The binder covers a largely hydrophobic surface of the target, an AIR synthase related protein from Bacillaceae. Several helices and neighbouring strands form this surface, with charged side chains around its edge. Every structure and every effect on binding described here is a computational prediction, and none is a measurement.

Target sequence: MKDEFDFIEMVKPSHHNQASLILGIGDDAAVYESTPKLREVICVDTMIEGVHFTKDTLSAFQIGRKALAINVSDLAAMGAIPRFYLVSIAIPPEWNDQELADLYVGMEKLARTFNMDLIGGDTVSAKDSLVISVTAVGQVEDHVELYRSSRSWRCRFCHWLRRYVGCRARAIVKGRSEWFL

Starting binder sequence: GRRRRDAEEEAERRYEMQLARIKINLIKVILEDNPDLSEEDREILRKMYEEGQAFLKELEEEQ

In silico complex, binder last:
């Protein structure tokens, strides 16, 4: 039983990190409770084999870890506390079950560091290249002043992050001079 | 009055501490996972990491 059902059971979390998660992975949708007076922050980033990475540049573990890390960076740049993520993955024939498991372990270990739950996603076939798209959800206080000075380390880090995330989106593809951020 | 204000100030401090920890952990992840970062970027990140740790220590001492 090395099919898609077995893969989903392999990556399904054994418990929740977030108390607000009502219904996690395993149904048509996830259900979580919002928090009064907090704004939801949502981002999505996609990594494509041959564009953002190859098997020679990153291991499967590193690919999974990075796919989540760029989303955590986007949330952090907005001053948001990470909570949830969803993974949509298109899998070509040359990627085997162990490589896919390693990819999800990479995401899971990072998610534990940031107290995030995997709450959904989709798994489909691809012809040639692995495509992984991660959506992340976080929350930010409605009226919190996140920066008191433009020179504070928090402000400087958020500005550095925005540039870093934008650069990484372009870094693998040579010759994309007019790429929009 | 005062009890409500004290509770709001404590909640905001905890939130700021949580955000700082997230950013500090993310700096560490970036430094660990990106050997191709320029030495300039690595030094910028190390400096911000140190400032973040000092910021957390300062917030803990305000209690």

The binder is a 63-residue minibinder with two helices. Its first helix runs from the target's I81 and E141, past F114 and F157, to R65, and its second lies against the target's W153, R156, F157 and W160. Residues numbered above 63 belong to the target, and lower numbers refer to the binder unless stated otherwise. Each trial mutates the best design so far, called the template, and is compared with it.

Trial 1 changes I to M at position 30 in the first helix and M to H at position 48 in the second, and predicted affinity decreases. M30 trades the target's F157 for L161 and Y164, keeping W160. H48 forms a backbone hydrogen bond with W153 but no longer packs on W160, and the hydrogen bonds from the binder's N34 and D41 to Y164 and W160 disappear. A polar histidine may suit this aromatic patch less well than methionine.

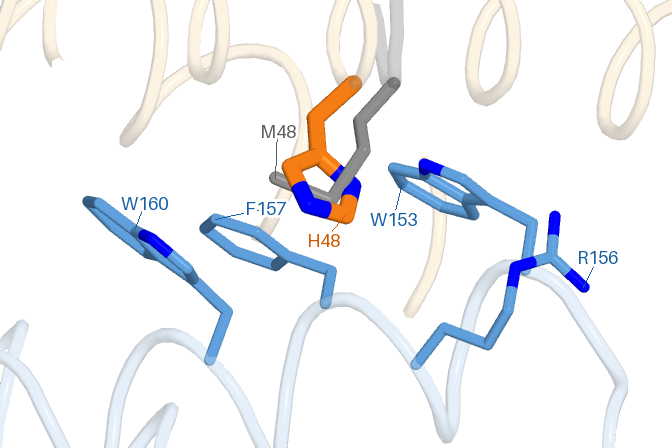
M to H at position 48, with the old side chain in gray, the new in orange and the target's W153, R156, F157 and W160 in blue. Each close-up shows one of several predicted models, with close polar atoms joined by dashes; the description keeps to bonds found in a majority of the models.

Trial 2, with Q to E at position 18 and L to Q at position 19, brings a predicted gain. Both first-helix residues still lie against the target's I81. Q19 also reaches R154 and hydrogen bonds to the backbone of G79, so its amide may exploit a polar group that leucine cannot. The mutations are not tested separately, and both enter the template.

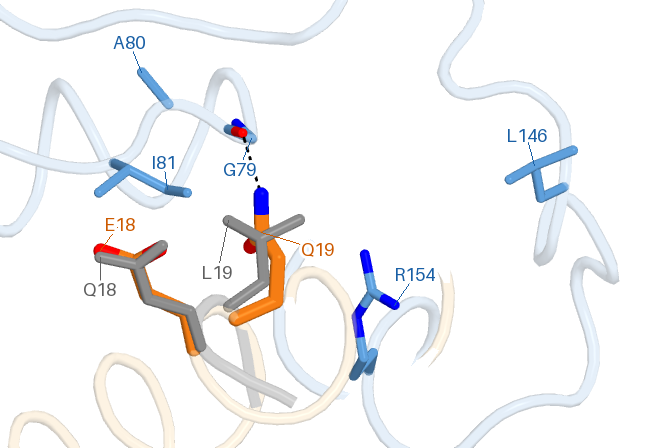
L to Q at position 19 and Q to E at position 18, beside the target's G79, I81 and R154.

Trial 3 alters the first helix with E to L at position 16, A to R at position 20 and I to E at position 22. Predicted affinity decreases sharply. The pose shifts, and L16 cannot keep the salt bridge to the target's R154, although R20 gains hydrogen bonds to S150. Where I22 packs on I81, P82 and F114, E22 only grazes I81. Placing a charge at this hydrophobic site is plausibly costly.

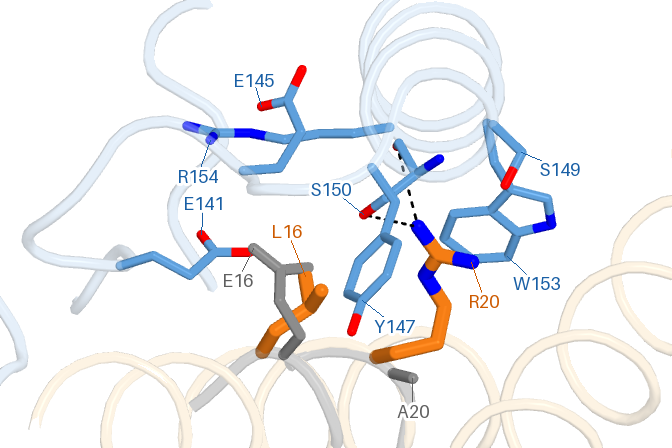
A to R at position 20 and E to L at position 16 near the target's S150, W153 and R154, with the old binder laid onto the new pose.

Trial 4 combines E to M at position 16, Q to L at position 19 and, in the second helix, G to L at position 52. Predicted affinity is essentially unchanged. In a shifted pose, all three new side chains pack on the target's L161, while the salt bridge from E16 and the hydrogen bond from Q19 are lost. New hydrophobic contact may offset the lost polar bonds. The template stays as it is.

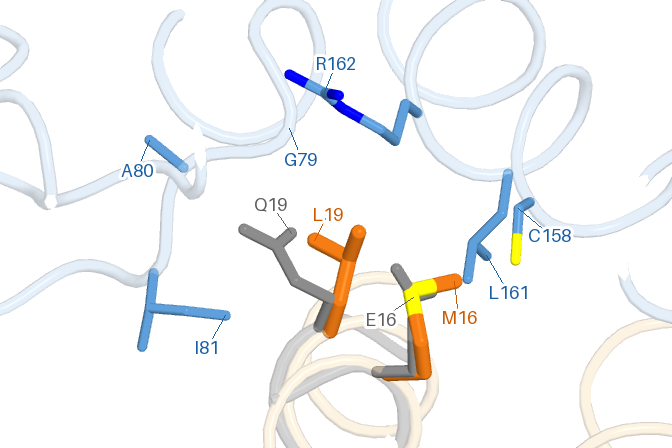
Q to L at position 19 and E to M at position 16 near the target's I81, C158 and L161, with the old binder laid onto the new pose.

In trial 5, I to V at position 24 and G to K at position 52 give a predicted loss. K52 hydrogen bonds to the target's S149 and packs on W153, which glycine scarcely reaches. Across on the first helix, however, both the shorter V24 and the unchanged A20 lose W153. The lysine may not make up for the reduced cover of this ring.

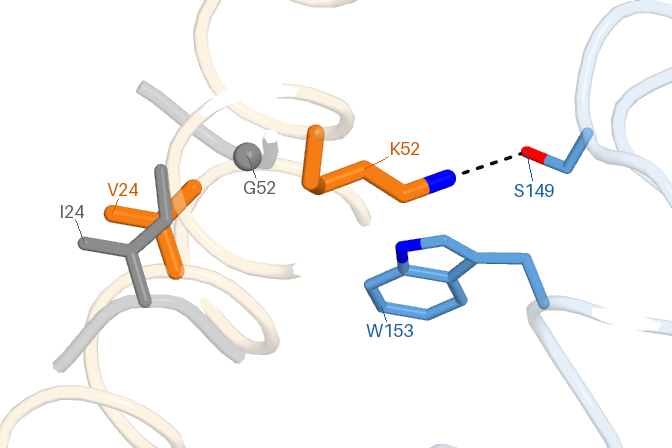
G to K at position 52 and I to V at position 24, with the target's S149 and W153.

Trial 6 introduces Y to M at position 15 and I to T at position 27, both in the first helix, and predicted affinity decreases. M15 retains the target's I81 and E141 and adds L38. The smaller, polar T27 has only a glancing contact with F157, which the binder's L45 also loses. Poorer burial of F157 is a reasonable explanation, though losing the ring at position 15 could contribute.

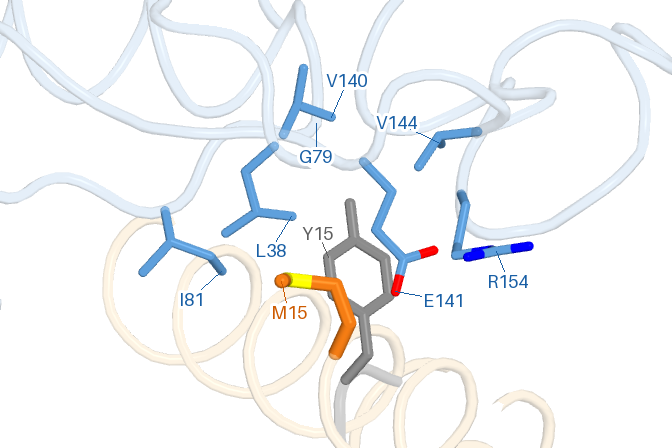
Y to M at position 15, among the target's L38, I81 and E141.

A predicted loss follows in trial 7 from E to Y at position 16 and L to I at position 45. The binder adopts a different pose, with Y16 on the target's L146 and F157 instead of paired with R154. In the second helix, I45 has no stable contact in place of leucine's packing on F157 and W160. The rearrangement obscures the part each mutation plays.

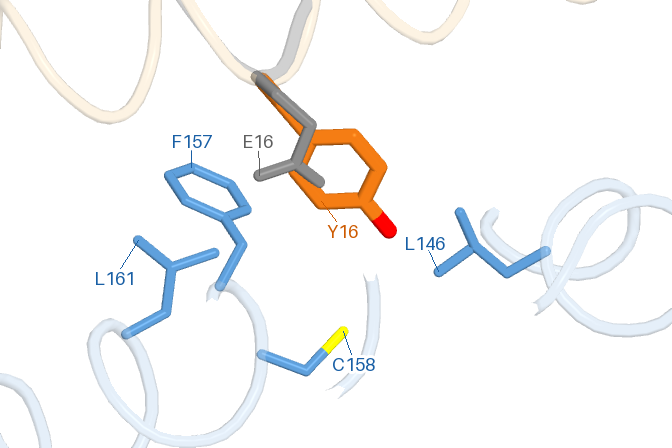
E to Y at position 16 near the target's L146 and F157, with the old binder laid onto the new pose.

Trial 8 makes I to F at position 30 and F to V at position 55, and the predicted loss is large. F30 keeps the target's W160 but exchanges F157 for F180. Late in the second helix, V55 fails to hold W153 as phenylalanine does. The binder thus gives up contact with two central aromatic rings, which may account for the result.

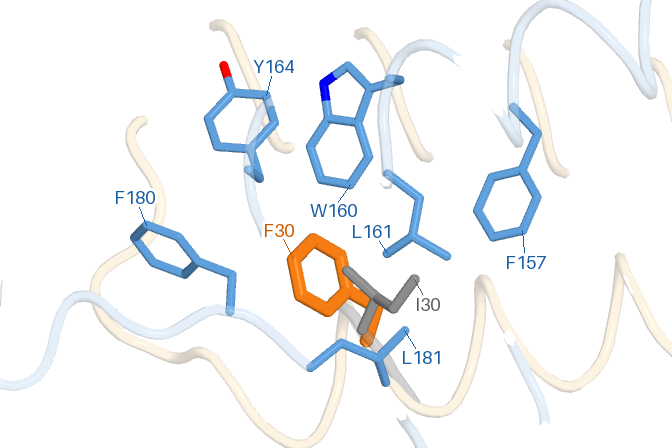
I to F at position 30, with the target's F157, W160 and F180.

With D to V at position 41 and L to Y at position 45, trial 9 greatly decreases predicted affinity. In the template, D41 hydrogen bonds to the target's W160 and L45 packs on F157 and W160. Valine cannot form that bond, and tyrosine may fit the site poorly, but the variant has no reliable pose in which to check this.

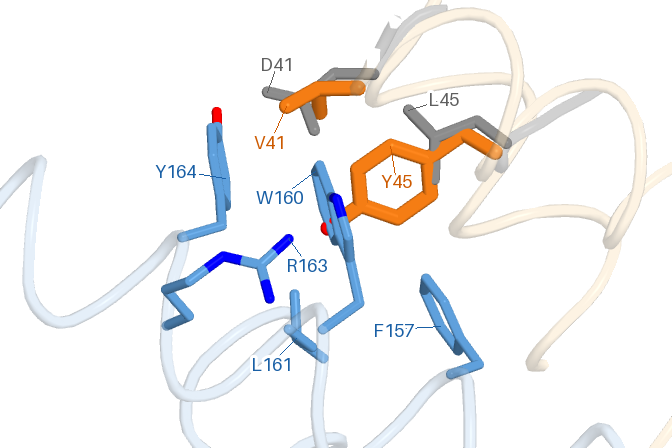
L to Y at position 45 and D to V at position 41 near the target's F157 and W160, with the variant laid onto the earlier design's pose.

Trial 10 applies I to Y at position 22, L to N at position 45 and M to L at position 48, for a large predicted loss. The original side chains cover the target's I81, P82 and F114 from the first helix, and R156, F157 and W160 from the second. The variant cannot be placed with confidence, so a crowded tyrosine or a buried polar asparagine is only a possible cause.

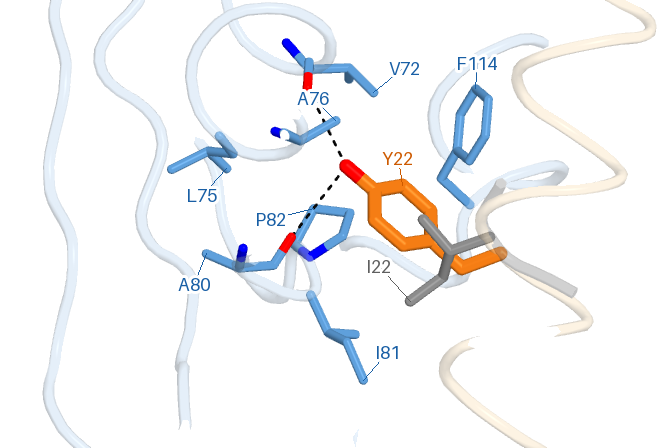
I to Y at position 22, near the target's I81, P82 and F114.

Predicted affinity decreases in trial 11, which changes E to P at position 16 and E to D at position 18. D18 stays on the target's I81, while P16 exchanges the salt bridge to R154 for packing on Y147. Proline lacks a backbone amide hydrogen and may destabilise the first helix, outweighing new polar contacts nearby.

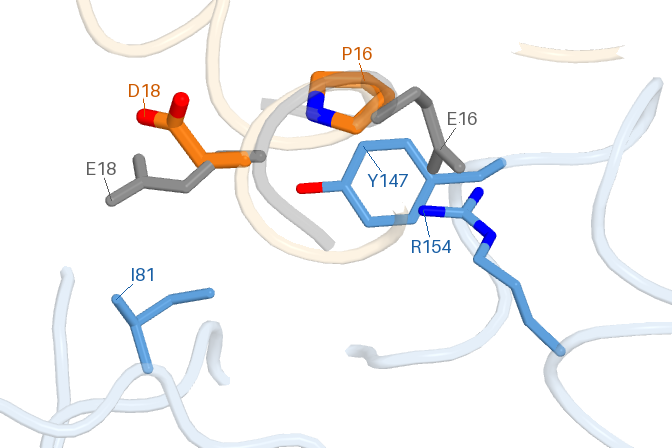
E to P at position 16 and E to D at position 18, with the target's I81, Y147 and R154.

Trial 12 joins Y to F at position 15, E to M at position 16 and A to V at position 20, leaving predicted affinity about level. F15 adds the target's L38 and V140 to I81 and E141. M16 leaves R154 for W153 and F157, and V20 moves from W153 to F157 and W160. This is a different pose with no predicted advantage, and the template is retained.

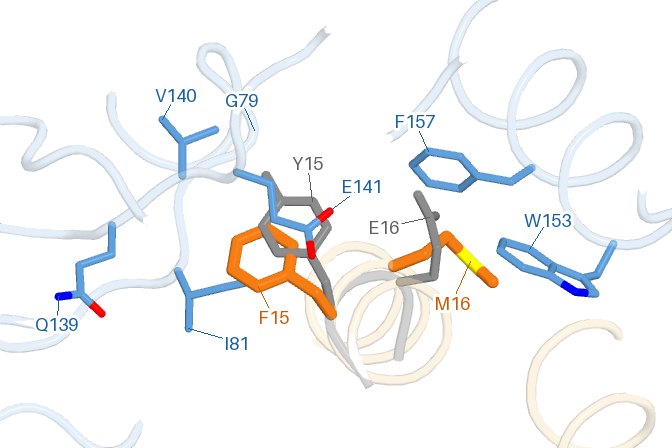
Y to F at position 15 and E to M at position 16 near the target's I81, E141, W153 and F157, with the old binder laid onto the new pose.

Trial 13 comprises V to L at position 29, E to Q at position 51 and F to Y at position 55. Predicted affinity decreases steeply. In the first helix, L29 keeps the target's L110 but swaps F114 for A69. In the second, neutral Q51 replaces the salt bridge to R156 with a hydrogen bond, and Y55 remains on W153. These modest differences do not readily explain so large a loss.

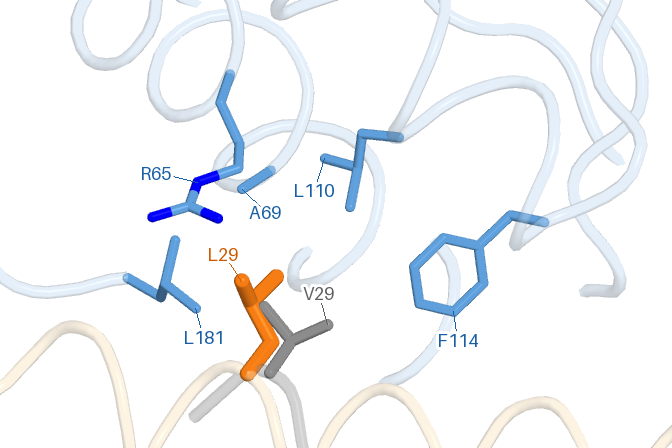
V to L at position 29, among the target's A69, L110 and F114.

In trial 14, E to H at position 12, Y to F at position 15 and M to F at position 48 increase predicted affinity. E12 has no stable contact, whereas H12 packs on and hydrogen bonds to the target's E141, a partner that would repel glutamate. F15 spreads over L38, I81, Q139, V140 and E141. F48 adds W160 to R156 and F157, setting a ring among rings. Each change is chemically plausible, none is isolated, and all three join the template.

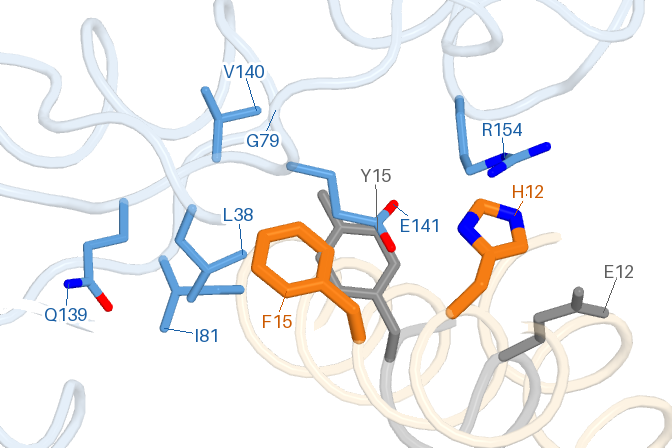
Y to F at position 15 and E to H at position 12, with the target's L38, I81, V140 and E141.

Trial 15 changes R to E at position 14 and E to A at position 18, with no appreciable predicted effect. Neither residue at position 14 engages the target steadily, and A18 still touches I81. The charge at position 18 therefore appears dispensable. The template is unchanged.

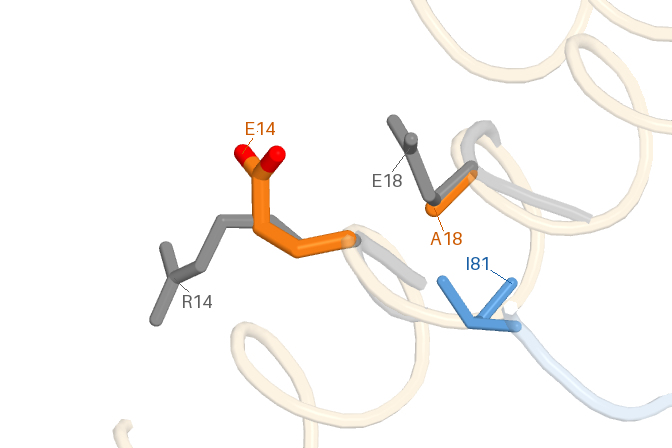
E to A at position 18 and R to E at position 14, near the target's I81.

Trial 16 pairs Q to F at position 19 with K to V at position 23, and the result is a predicted gain. Q19 in this template packs on the target's G79 and I81, and F19 extends that contact to A76, A80, R154 and C158. V23 gives up lysine's hydrogen bond to the A76 backbone but keeps W153 and F157. Filling this region and removing a charge from it may both help. The two mutations are carried forward.

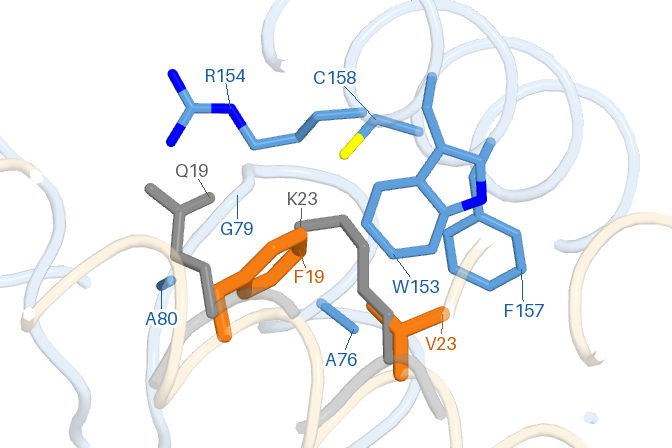
Q to F at position 19 and K to V at position 23, among the target's A76, G79, W153, R154, F157 and C158.

In trial 17, E to K at position 32 and E to A at position 51 decrease predicted affinity markedly. Each helix loses a salt bridge, the first to the target's R65 and the second to R156, and position 51 also loses W153. Neither new residue makes a lasting contact, and the pose shifts. The glutamates may help fix the binder's orientation, and lysine would be expected to repel R65.

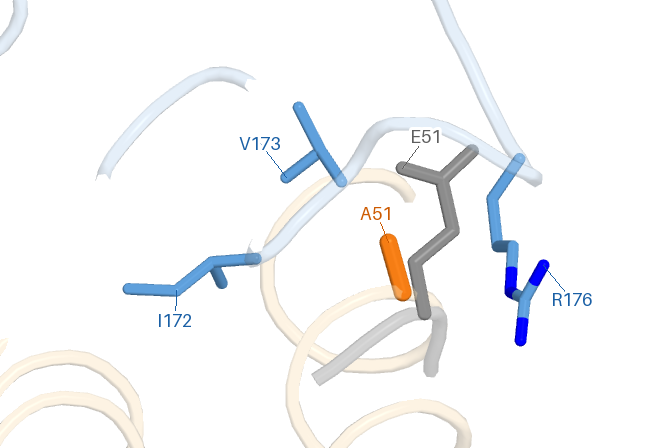
E to A at position 51, with the target's I172, V173 and R176 and the old binder laid onto the new pose.

The best design overall comes from trial 16: GRRRRDAEEEAHRRFEMEFARIVINLIKVILEDNPDLSEEDREILRKFYEEGQAFLKELEEEQ

It differs from the start by H12, F15, E18, F19, V23 and F48. Its predicted affinity is much higher, and its interface is modelled with confidence.

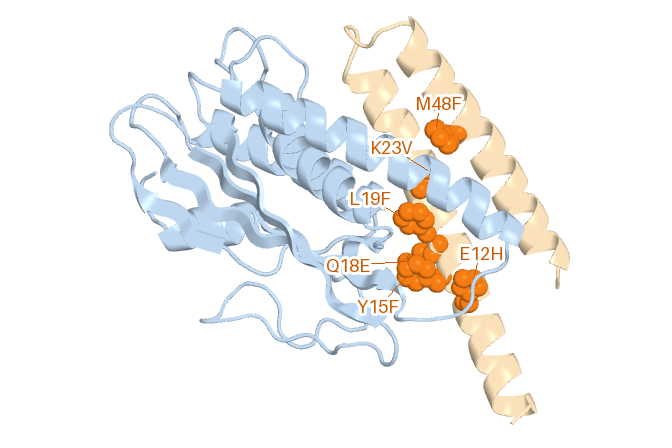
The final complex, with the target in pale blue, the binder in pale orange and side chains that differ from the start as orange spheres.

Although every trial combines mutations, the predictions together favor a hydrophobic binding face with polar partners at its edges. They favor phenylalanine at binder position 15 against the strands bearing the target's I81 and V140, at 19 between A76 and C158, and at 48 and 55 on the patch formed by W153, F157 and W160. Between these rings they favor the aliphatic I22, V23, I27, V29, I30 and L45, which cover the target's F114, F157, W160 and nearby residues. At the edges they favor H12 beside E141, E32 and D33 beside R65, and E51 beside R156. Positions 14 and 18 appear more permissive.

The predictions argue against removing the acids that face those arginines, placing proline within the first helix, or putting polar side chains at positions 22, 27, 45 and 48. Bulk alone is not favored either, since variants with an aromatic ring at position 22, 30 or 45 all show large predicted losses.